# Designing a minibinder for Cas2

The starting design is an 85-residue, three-helix minibinder set against the CRISPR-associated endoribonuclease Cas2 from an unclassified Bradyrhizobium. All structures and outcomes here are computed predictions, not laboratory measurements.

Target sequence: MAHYLASYDLHRVRLRNRHAMVYKLQSWGATRVLESVWVFNSDLSVSQLREELLAASETGDAFVLFELQPESLWACEKWLTRLEASFGKSVVA

Starting binder: SSEEEAALEGWSPEDRIIERALSAILDELLAKLRGRHDAKHARLAMGAFSRADELVDKAMASGDKPKTLAEAERELRQMMKEILQ

Predicted starting complex, target first:
Amino acid sequence: MAHYLASYDLHRVRLRNRHAMVYKLQSWGATRVLESVWVFNSDLSVSQLREELLAASETGDAFVLFELQPESLWACEKWLTRLEASFGKSVVA
Amino acid sequence: SSEEEAALEGWSPEDRIIERALSAILDELLAKLRGRHDAKHARLAMGAFSRADELVDKAMASGDKPKTLAEAERELRQMMKEILQ
């Protein structure tokens, strides 16, 4: 089980791609921590997750995925309890 | 949202209403499918999401476009039913 952060930026005015991306992320139990930023845990590799997000995207969409390591540092302003539930305690608190 | 407003800039009032109505319908569908992610529900959801452009294109090509959000939602829901039949 690895920890991930995903973020997307939609190129197109049509809203269809946002719904497909959101549905996919929700199917992984992902938590939306900002408008286009999600965090989740998965047994899939970053390459496998990339392929699935690519299938939910359209030409011109952008997304990034990061696998977070157990020792990765993070901080947030208003979502700390939710992130701690997903990734354990912040080392910056 | 500011992303939705930026995406709709430059569109006619009627076309903006159609886009907002479809977005509302898809938001509702997304909420109803929360927690339903097996292969059958996933195919239905992605099928509906992939037909969204077709619905908007048909509605925007209409000679008698809806003028209110409620009218647009009603028309788009009917069109979606026909497509998913």
């Amino acid at each position: 089980m690895a920890h991930y952060l995903a973020s997307y930026d939609l190129h197109r005015v049509r809203l269809r791609n946002r719904h497909a991306m959101v549905y996919k992320l929700q199917s992984w139990g992902a938590t939306r921590v900002l408008e286009s930023v999600w965090v989740f845990n998965s047994d899939l590799s970053v390459s496998q997750l990339r392929e699935e997000l690519l299938a939910a995207s359209e030409t011109g969409d952008a997304f990034v995925l990061f696998e977070l390591q157990p020792e990765s540092l993070w901080a947030c302003e208003k979502w700390l309890t939710r992130l701690e539930a997903s990734f354990g305690k912040s080392v910056v608190a | 949202s500011s992303e939705e407003e930026a995406a709709l800039e430059g569109w006619s009032p009627e076309d903006r209403i159609i886009e907002r109505a479809l977005s509302a319908i898809l938001d509702e569908l997304l909420a109803k499918l929360r927690g339903r992610h097996d292969a059958k529900h996933a195919r239905l959801a992605m099928g509906a999401f992939s037909r969204a452009d077709e619905l908007v294109d048909k509605a925007m090509a209409s000679g008698d476009k809806p003028k209110t959000l409620a009218e647009a939602e009603r028309e788009l829901r009917q069109m979606m039913k026909e497509i998913l039949q």

Binder helices 2 and 3 lie along the target helix bearing His19 and Tyr23, while acidic binder residues pair with the target's Arg14, Arg16 and Arg18. Each mutant is made from, and compared with, the current lead, initially this design.

1. After E4N, A52D and V56Q, how well does the binder bind? Probably far less well. In the lead, binder Glu4 forms a salt bridge with target Arg18, while Ala52 and Val56 pack against target Arg16 and Arg14. The mutations remove a charge and make two nonpolar contacts polar, but no reliable pose emerges to show which matters.

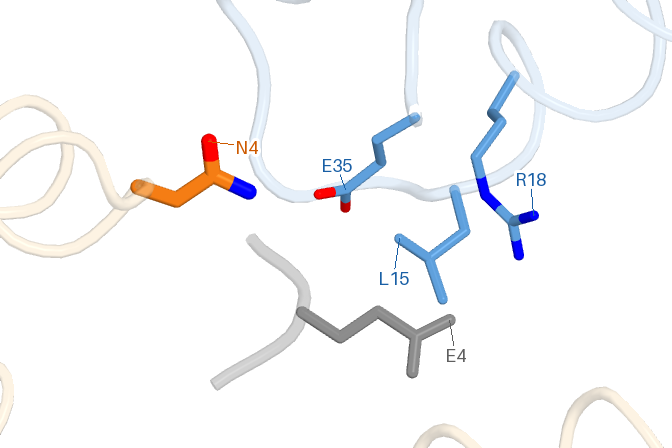
E4N near target Leu15, Arg18 and Glu35, overlaid on the earlier pose, with the old side chain gray, the new orange and target residues blue. The close-ups each come from a single predicted structure, whose polar contacts are dashed; the text goes by what most predictions agree on, which may be fewer bonds.

2. Do E19Q, L26Y and A42G make a weaker binder? Yes, the prediction is weaker, with an uncertain pose. Glutamine cannot keep binder Glu19's salt bridge to target Arg14. Tyrosine adds bulk where Leu26 meets target His19, and glycine may loosen helix 3 where Ala42's backbone hydrogen-bonds to target Tyr23.

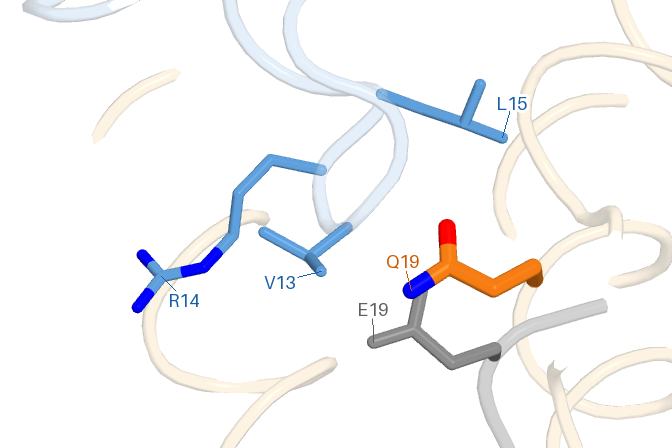
E19Q beside target Val13, Arg14 and Leu15.

3. Is the L26M, H41R, A52F mutant a gain, a loss or neutral? A large predicted loss. Binder Leu26 and Ala52 rest against target His19 and Arg16, and His41 only grazes target Tyr23. Longer or bulkier replacements may crowd this face, though their placement is unresolved.

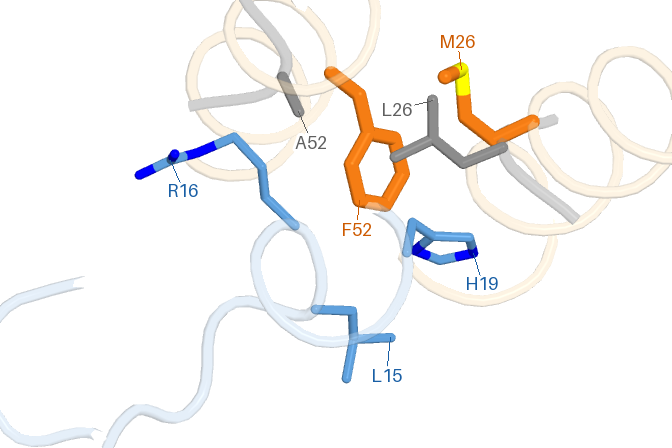
L26M and A52F overlaid on the earlier pose, near target Leu15, Arg16 and His19.

4. What happens to binding with E4Q, D27N and L30F? It likely drops sharply, and no dependable pose is found. The two amides give up the charges that binder Glu4 and Asp27 pair with target Arg18. Phenylalanine may also be too large for Leu30's place among target His19, Val22 and Tyr23.

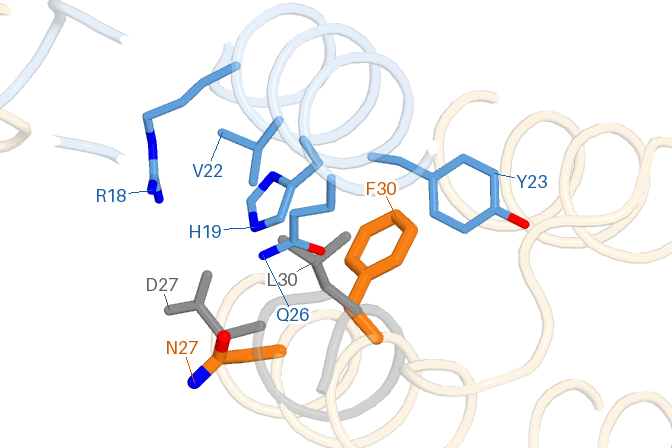
L30F and D27N overlaid on the earlier pose, near target Arg18, His19, Val22, Tyr23 and Gln26.

5. What is the expected effect of L26S, A42L and A45S? They are expected to diminish binding greatly, leaving the pose in doubt. The serines replace nonpolar binder side chains lying against target His19 and Tyr23, while Leu42 adds bulk beside that tyrosine. Poorer packing is a plausible cause.

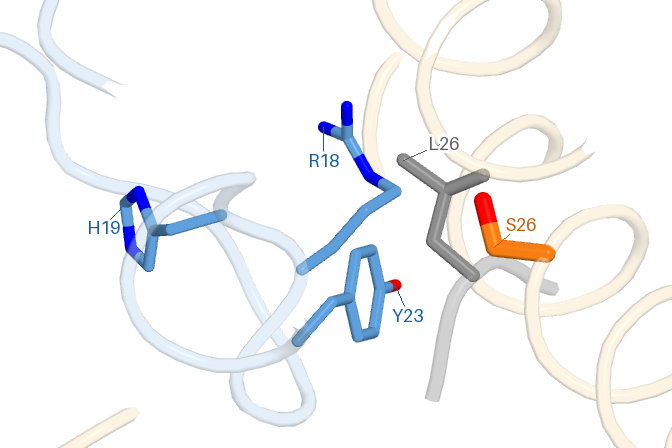
L26S near target Arg18, His19 and Tyr23.

6. Are E3D, L30I and S50A deleterious to binding? Yes, predictably so in the model, which cannot place the mutant firmly. Binder Glu3 sits near the like-charged target Glu35, and Ser50 has no steady contact. Isoleucine branches closer to the backbone than Leu30 and may fit worse against target His19, Val22 and Tyr23.

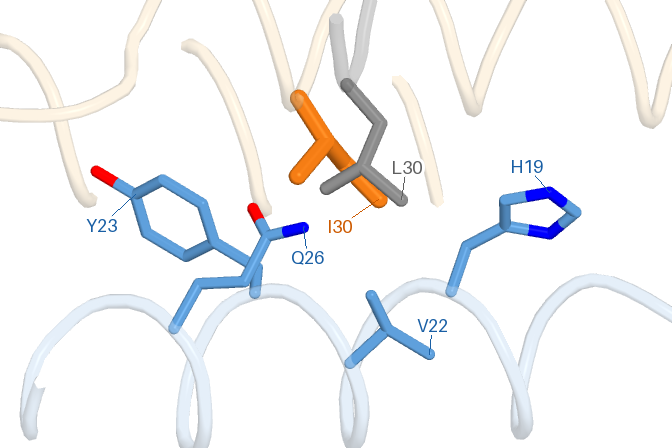
L30I near target His19, Val22, Tyr23 and Gln26.

7. After A7Y, A42E and K58L, how well does the binder bind? Probably far better, and this mutant becomes the current lead. Binder Tyr7 packs on target Val13, which alanine hardly reached. Glu42 retains the backbone hydrogen bond to target Tyr23 and adds packing, while Leu58 makes no steady contact. The pose shifts, and the binder's Glu19 and Asp27 lose their salt bridges to target Arg14 and Arg18, respectively. Added packing may outweigh those losses, but no single mutation can be credited.

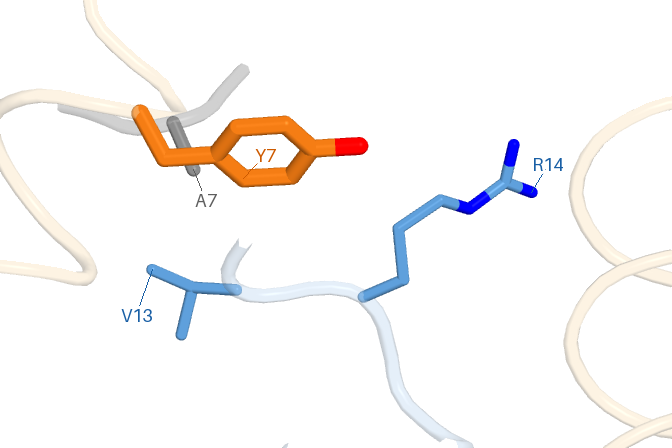
A7Y beside target Val13 and Arg14.

8. Do S23N, R36K and E42R make a weaker binder? Yes, much weaker by prediction, with no trustworthy pose. Binder Ser23 lightly brushes target Leu15, Arg18 and His19, while Arg36 and Glu42 hydrogen-bond to target Tyr23 through their backbones. Reversing the charge at 42 may be unwelcome on this basic surface.

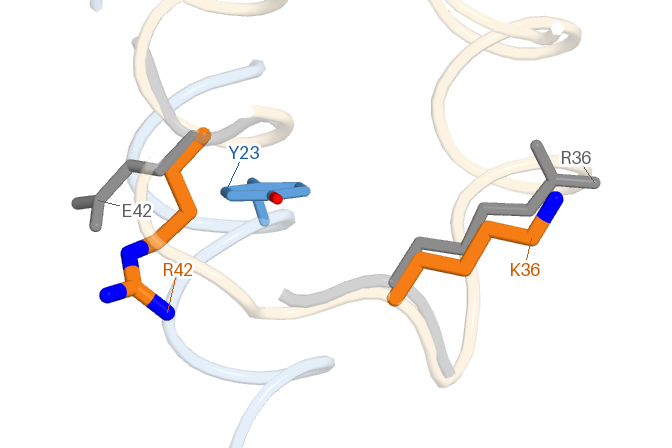
E42R and R36K overlaid on the earlier pose, beside target Tyr23.

9. Is the E19D, D38A, A52V mutant a gain, a loss or neutral? A heavy predicted loss. In the current lead, binder Glu19 packs on target Leu15 and pairs with Arg18, and shorter aspartate may not reach as well. Asp38 and Ala52 only skim the target. Without a settled pose, the cause stays open.

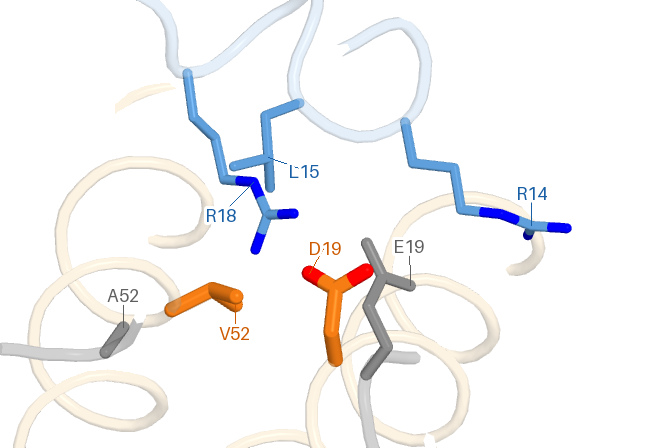
E19D and A52V near target Arg14, Leu15 and Arg18.

10. What happens to binding with L26E, R36Y and A45V? It likely falls steeply, and the pose becomes uncertain. Glutamate puts a charge where binder Leu26 packs on target Leu15 and His19. The other mutations introduce a ring and a branched side chain around target Tyr23, possibly crowding it.

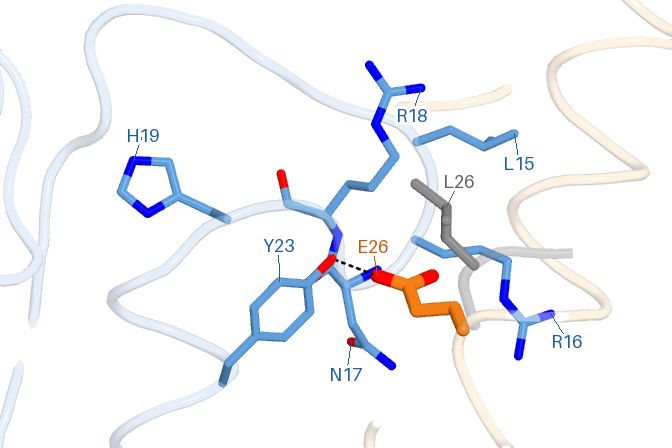
L26E near the target's Leu15 to His19 stretch and Tyr23.

11. What is the expected effect of E3Y, F49L and D53N? They are expected to diminish binding severely. Binder Leu49 keeps target His19 and Ala20 but loses phenylalanine's reach to Arg16 and Tyr23. Asn53 loses aspartate's salt bridge to target Arg14 and its hydrogen bonds to the Leu15 and Arg16 backbone. Tyr3 has no steady contact, whereas Glu3 bonded to the backbone of target Leu10.

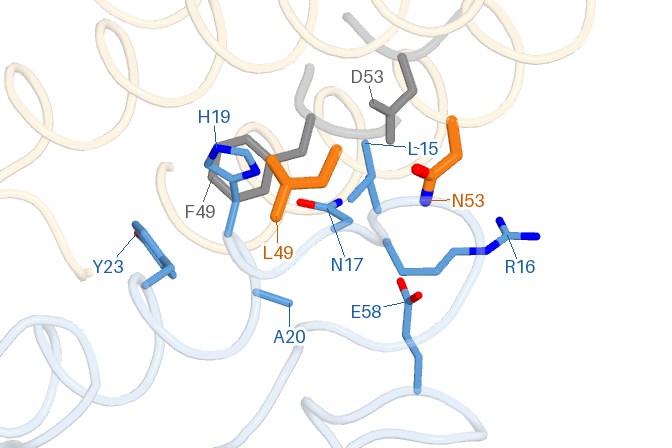
F49L and D53N among target Leu15, Arg16, Asn17, His19, Ala20, Tyr23 and Glu58.

12. Are Y7R, E42M and F49Y deleterious to binding? Yes, strongly so in the prediction. Binder Arg7 scarcely meets target Val13, and Met42 still packs on target Tyr23 but loses the backbone hydrogen bond. Tyr49 keeps all of phenylalanine's packing partners, so the contacts reveal no cost for its hydroxyl.

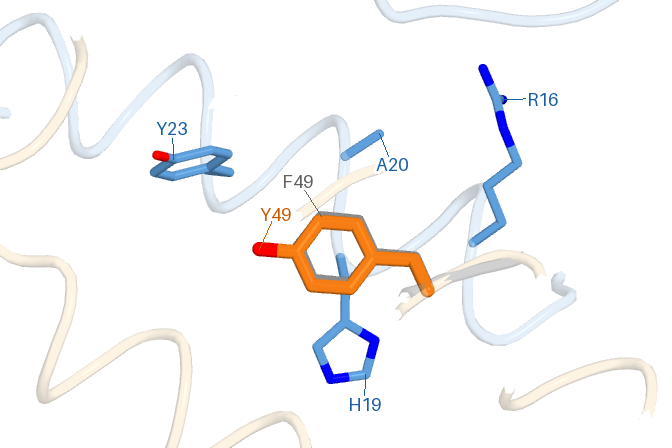
F49Y against target Arg16, His19, Ala20 and Tyr23.

13. After E4V, E19Y and A21S, how well does the binder bind? Probably better, and this mutant becomes the current lead. Binder Val4 still packs on target Arg18, while Tyr19 keeps target Leu15 and adds a hydrogen bond to the Val13 backbone. Ser21 has no steady contact. Elsewhere, binder Tyr7 gains target Arg12, and Ser2 bonds to target Glu35. Positions 4 and 19 both give up salt bridges to Arg18, suggesting that packing and hydrogen bonds can substitute.

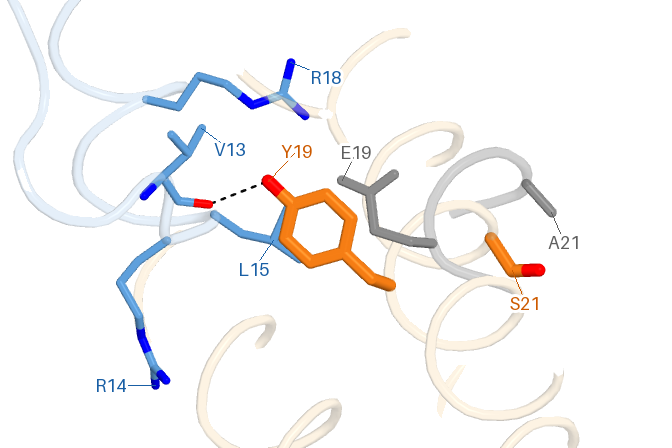
E19Y and A21S near target Val13, Arg14, Leu15 and Arg18.

14. Do V4P, F49W and V56E make a weaker binder? Yes, a far weaker one is predicted, in a different pose. Binder Pro4 leaves target Arg18. Trp49 trades target Arg16, His19 and Ala20 for Arg18, Val22 and Gln26, keeping Tyr23. Glu56, formerly a marginal contact, pairs with target Arg18. The larger ring may not fit the original site, and proline may disturb helix 1.

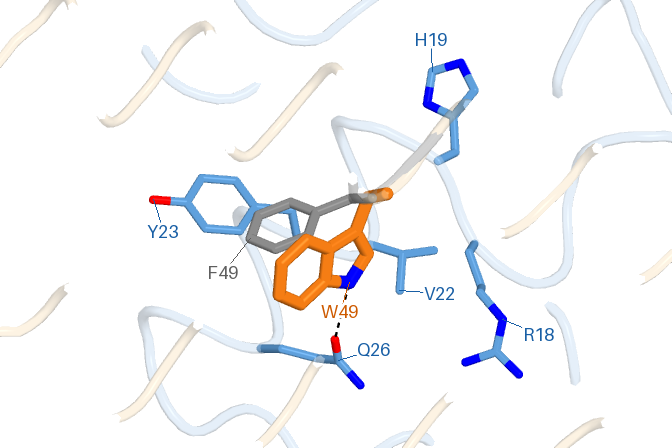
F49W near target Arg18, His19, Val22, Tyr23 and Gln26, with the old binder overlaid on the new pose.

15. Is the S1A, D27R, H37L mutant a gain, a loss or neutral? A large predicted loss, with no reliable pose. Alanine lacks the hydroxyl of binder Ser1, which hydrogen-bonds to target Glu35. Arginine brings positive charge where Asp27 bonds to target His19, and leucine replaces His37's ring against target Tyr23 and Ser27. Any of these could contribute.

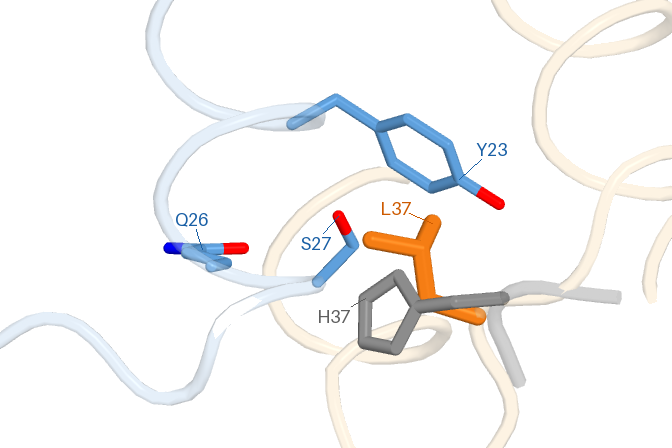
H37L overlaid on the earlier pose, near target Tyr23, Gln26 and Ser27.

16. What happens to binding with E3D, Y19G and E42L? It likely goes down a long way. Binder Gly19 loses tyrosine's hold on target Val13 and Leu15. Leu42 still packs on target Tyr23 but loses the hydrogen bond to it and glutamate's salt bridge to target Lys24. Asp3 leaves target Val13 and forms salt bridges with Arg18 and Arg32, which apparently do not compensate.

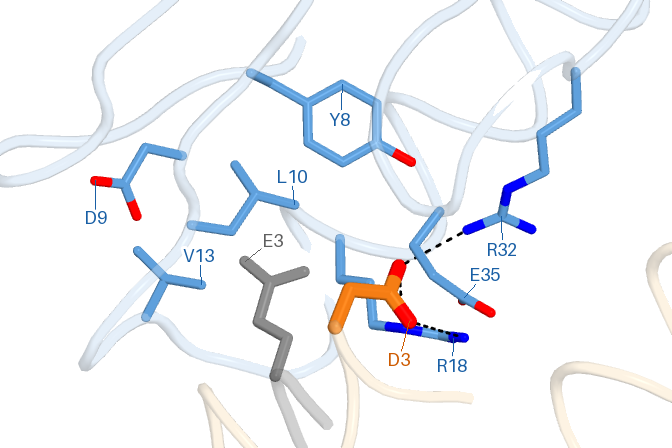
E3D near target Tyr8, Asp9, Leu10, Val13, Arg18, Arg32 and Glu35.

The best design is mutant 13, which carries E4V, A7Y, E19Y, A21S, A42E and K58L. It is predicted to bind far better than the start, with a confidently modelled interface.

Final binder: SSEVEAYLEGWSPEDRIIYRSLSAILDELLAKLRGRHDAKHERLAMGAFSRADELVDLAMASGDKPKTLAEAERELRQMMKEILQ

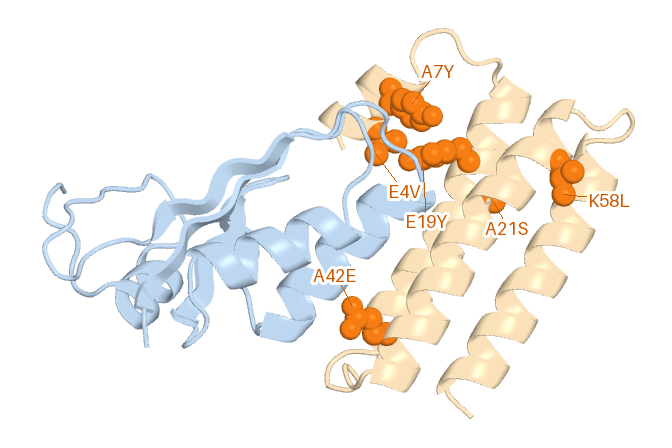
The final complex, with the target pale blue, the binder pale orange and side chains that differ from the start as orange spheres.

What does this target want from a binder? The predictions favor close packing around target His19 and Tyr23, supplied by binder Leu26, Leu30, Leu33, His37, a small Ala45 and Phe49. They favor tyrosines at binder positions 7 and 19 against the target's Arg12 to Leu15 stretch, and polar residues at the binder's N-terminus near target Glu35. Acidic side chains suit binder positions 53 and 57 beside target Arg14, 42 beside Lys24, and 27 beside His19.

The predictions disfavor replacing binder Leu26, Leu30 or Phe49, even conservatively, enlarging Ala45 or Ala52, and putting positive charge at 7, 27 or 42. Salt bridges to target Arg18 appear dispensable. Because mutations always come in threes, these preferences are inferences from groups of changes.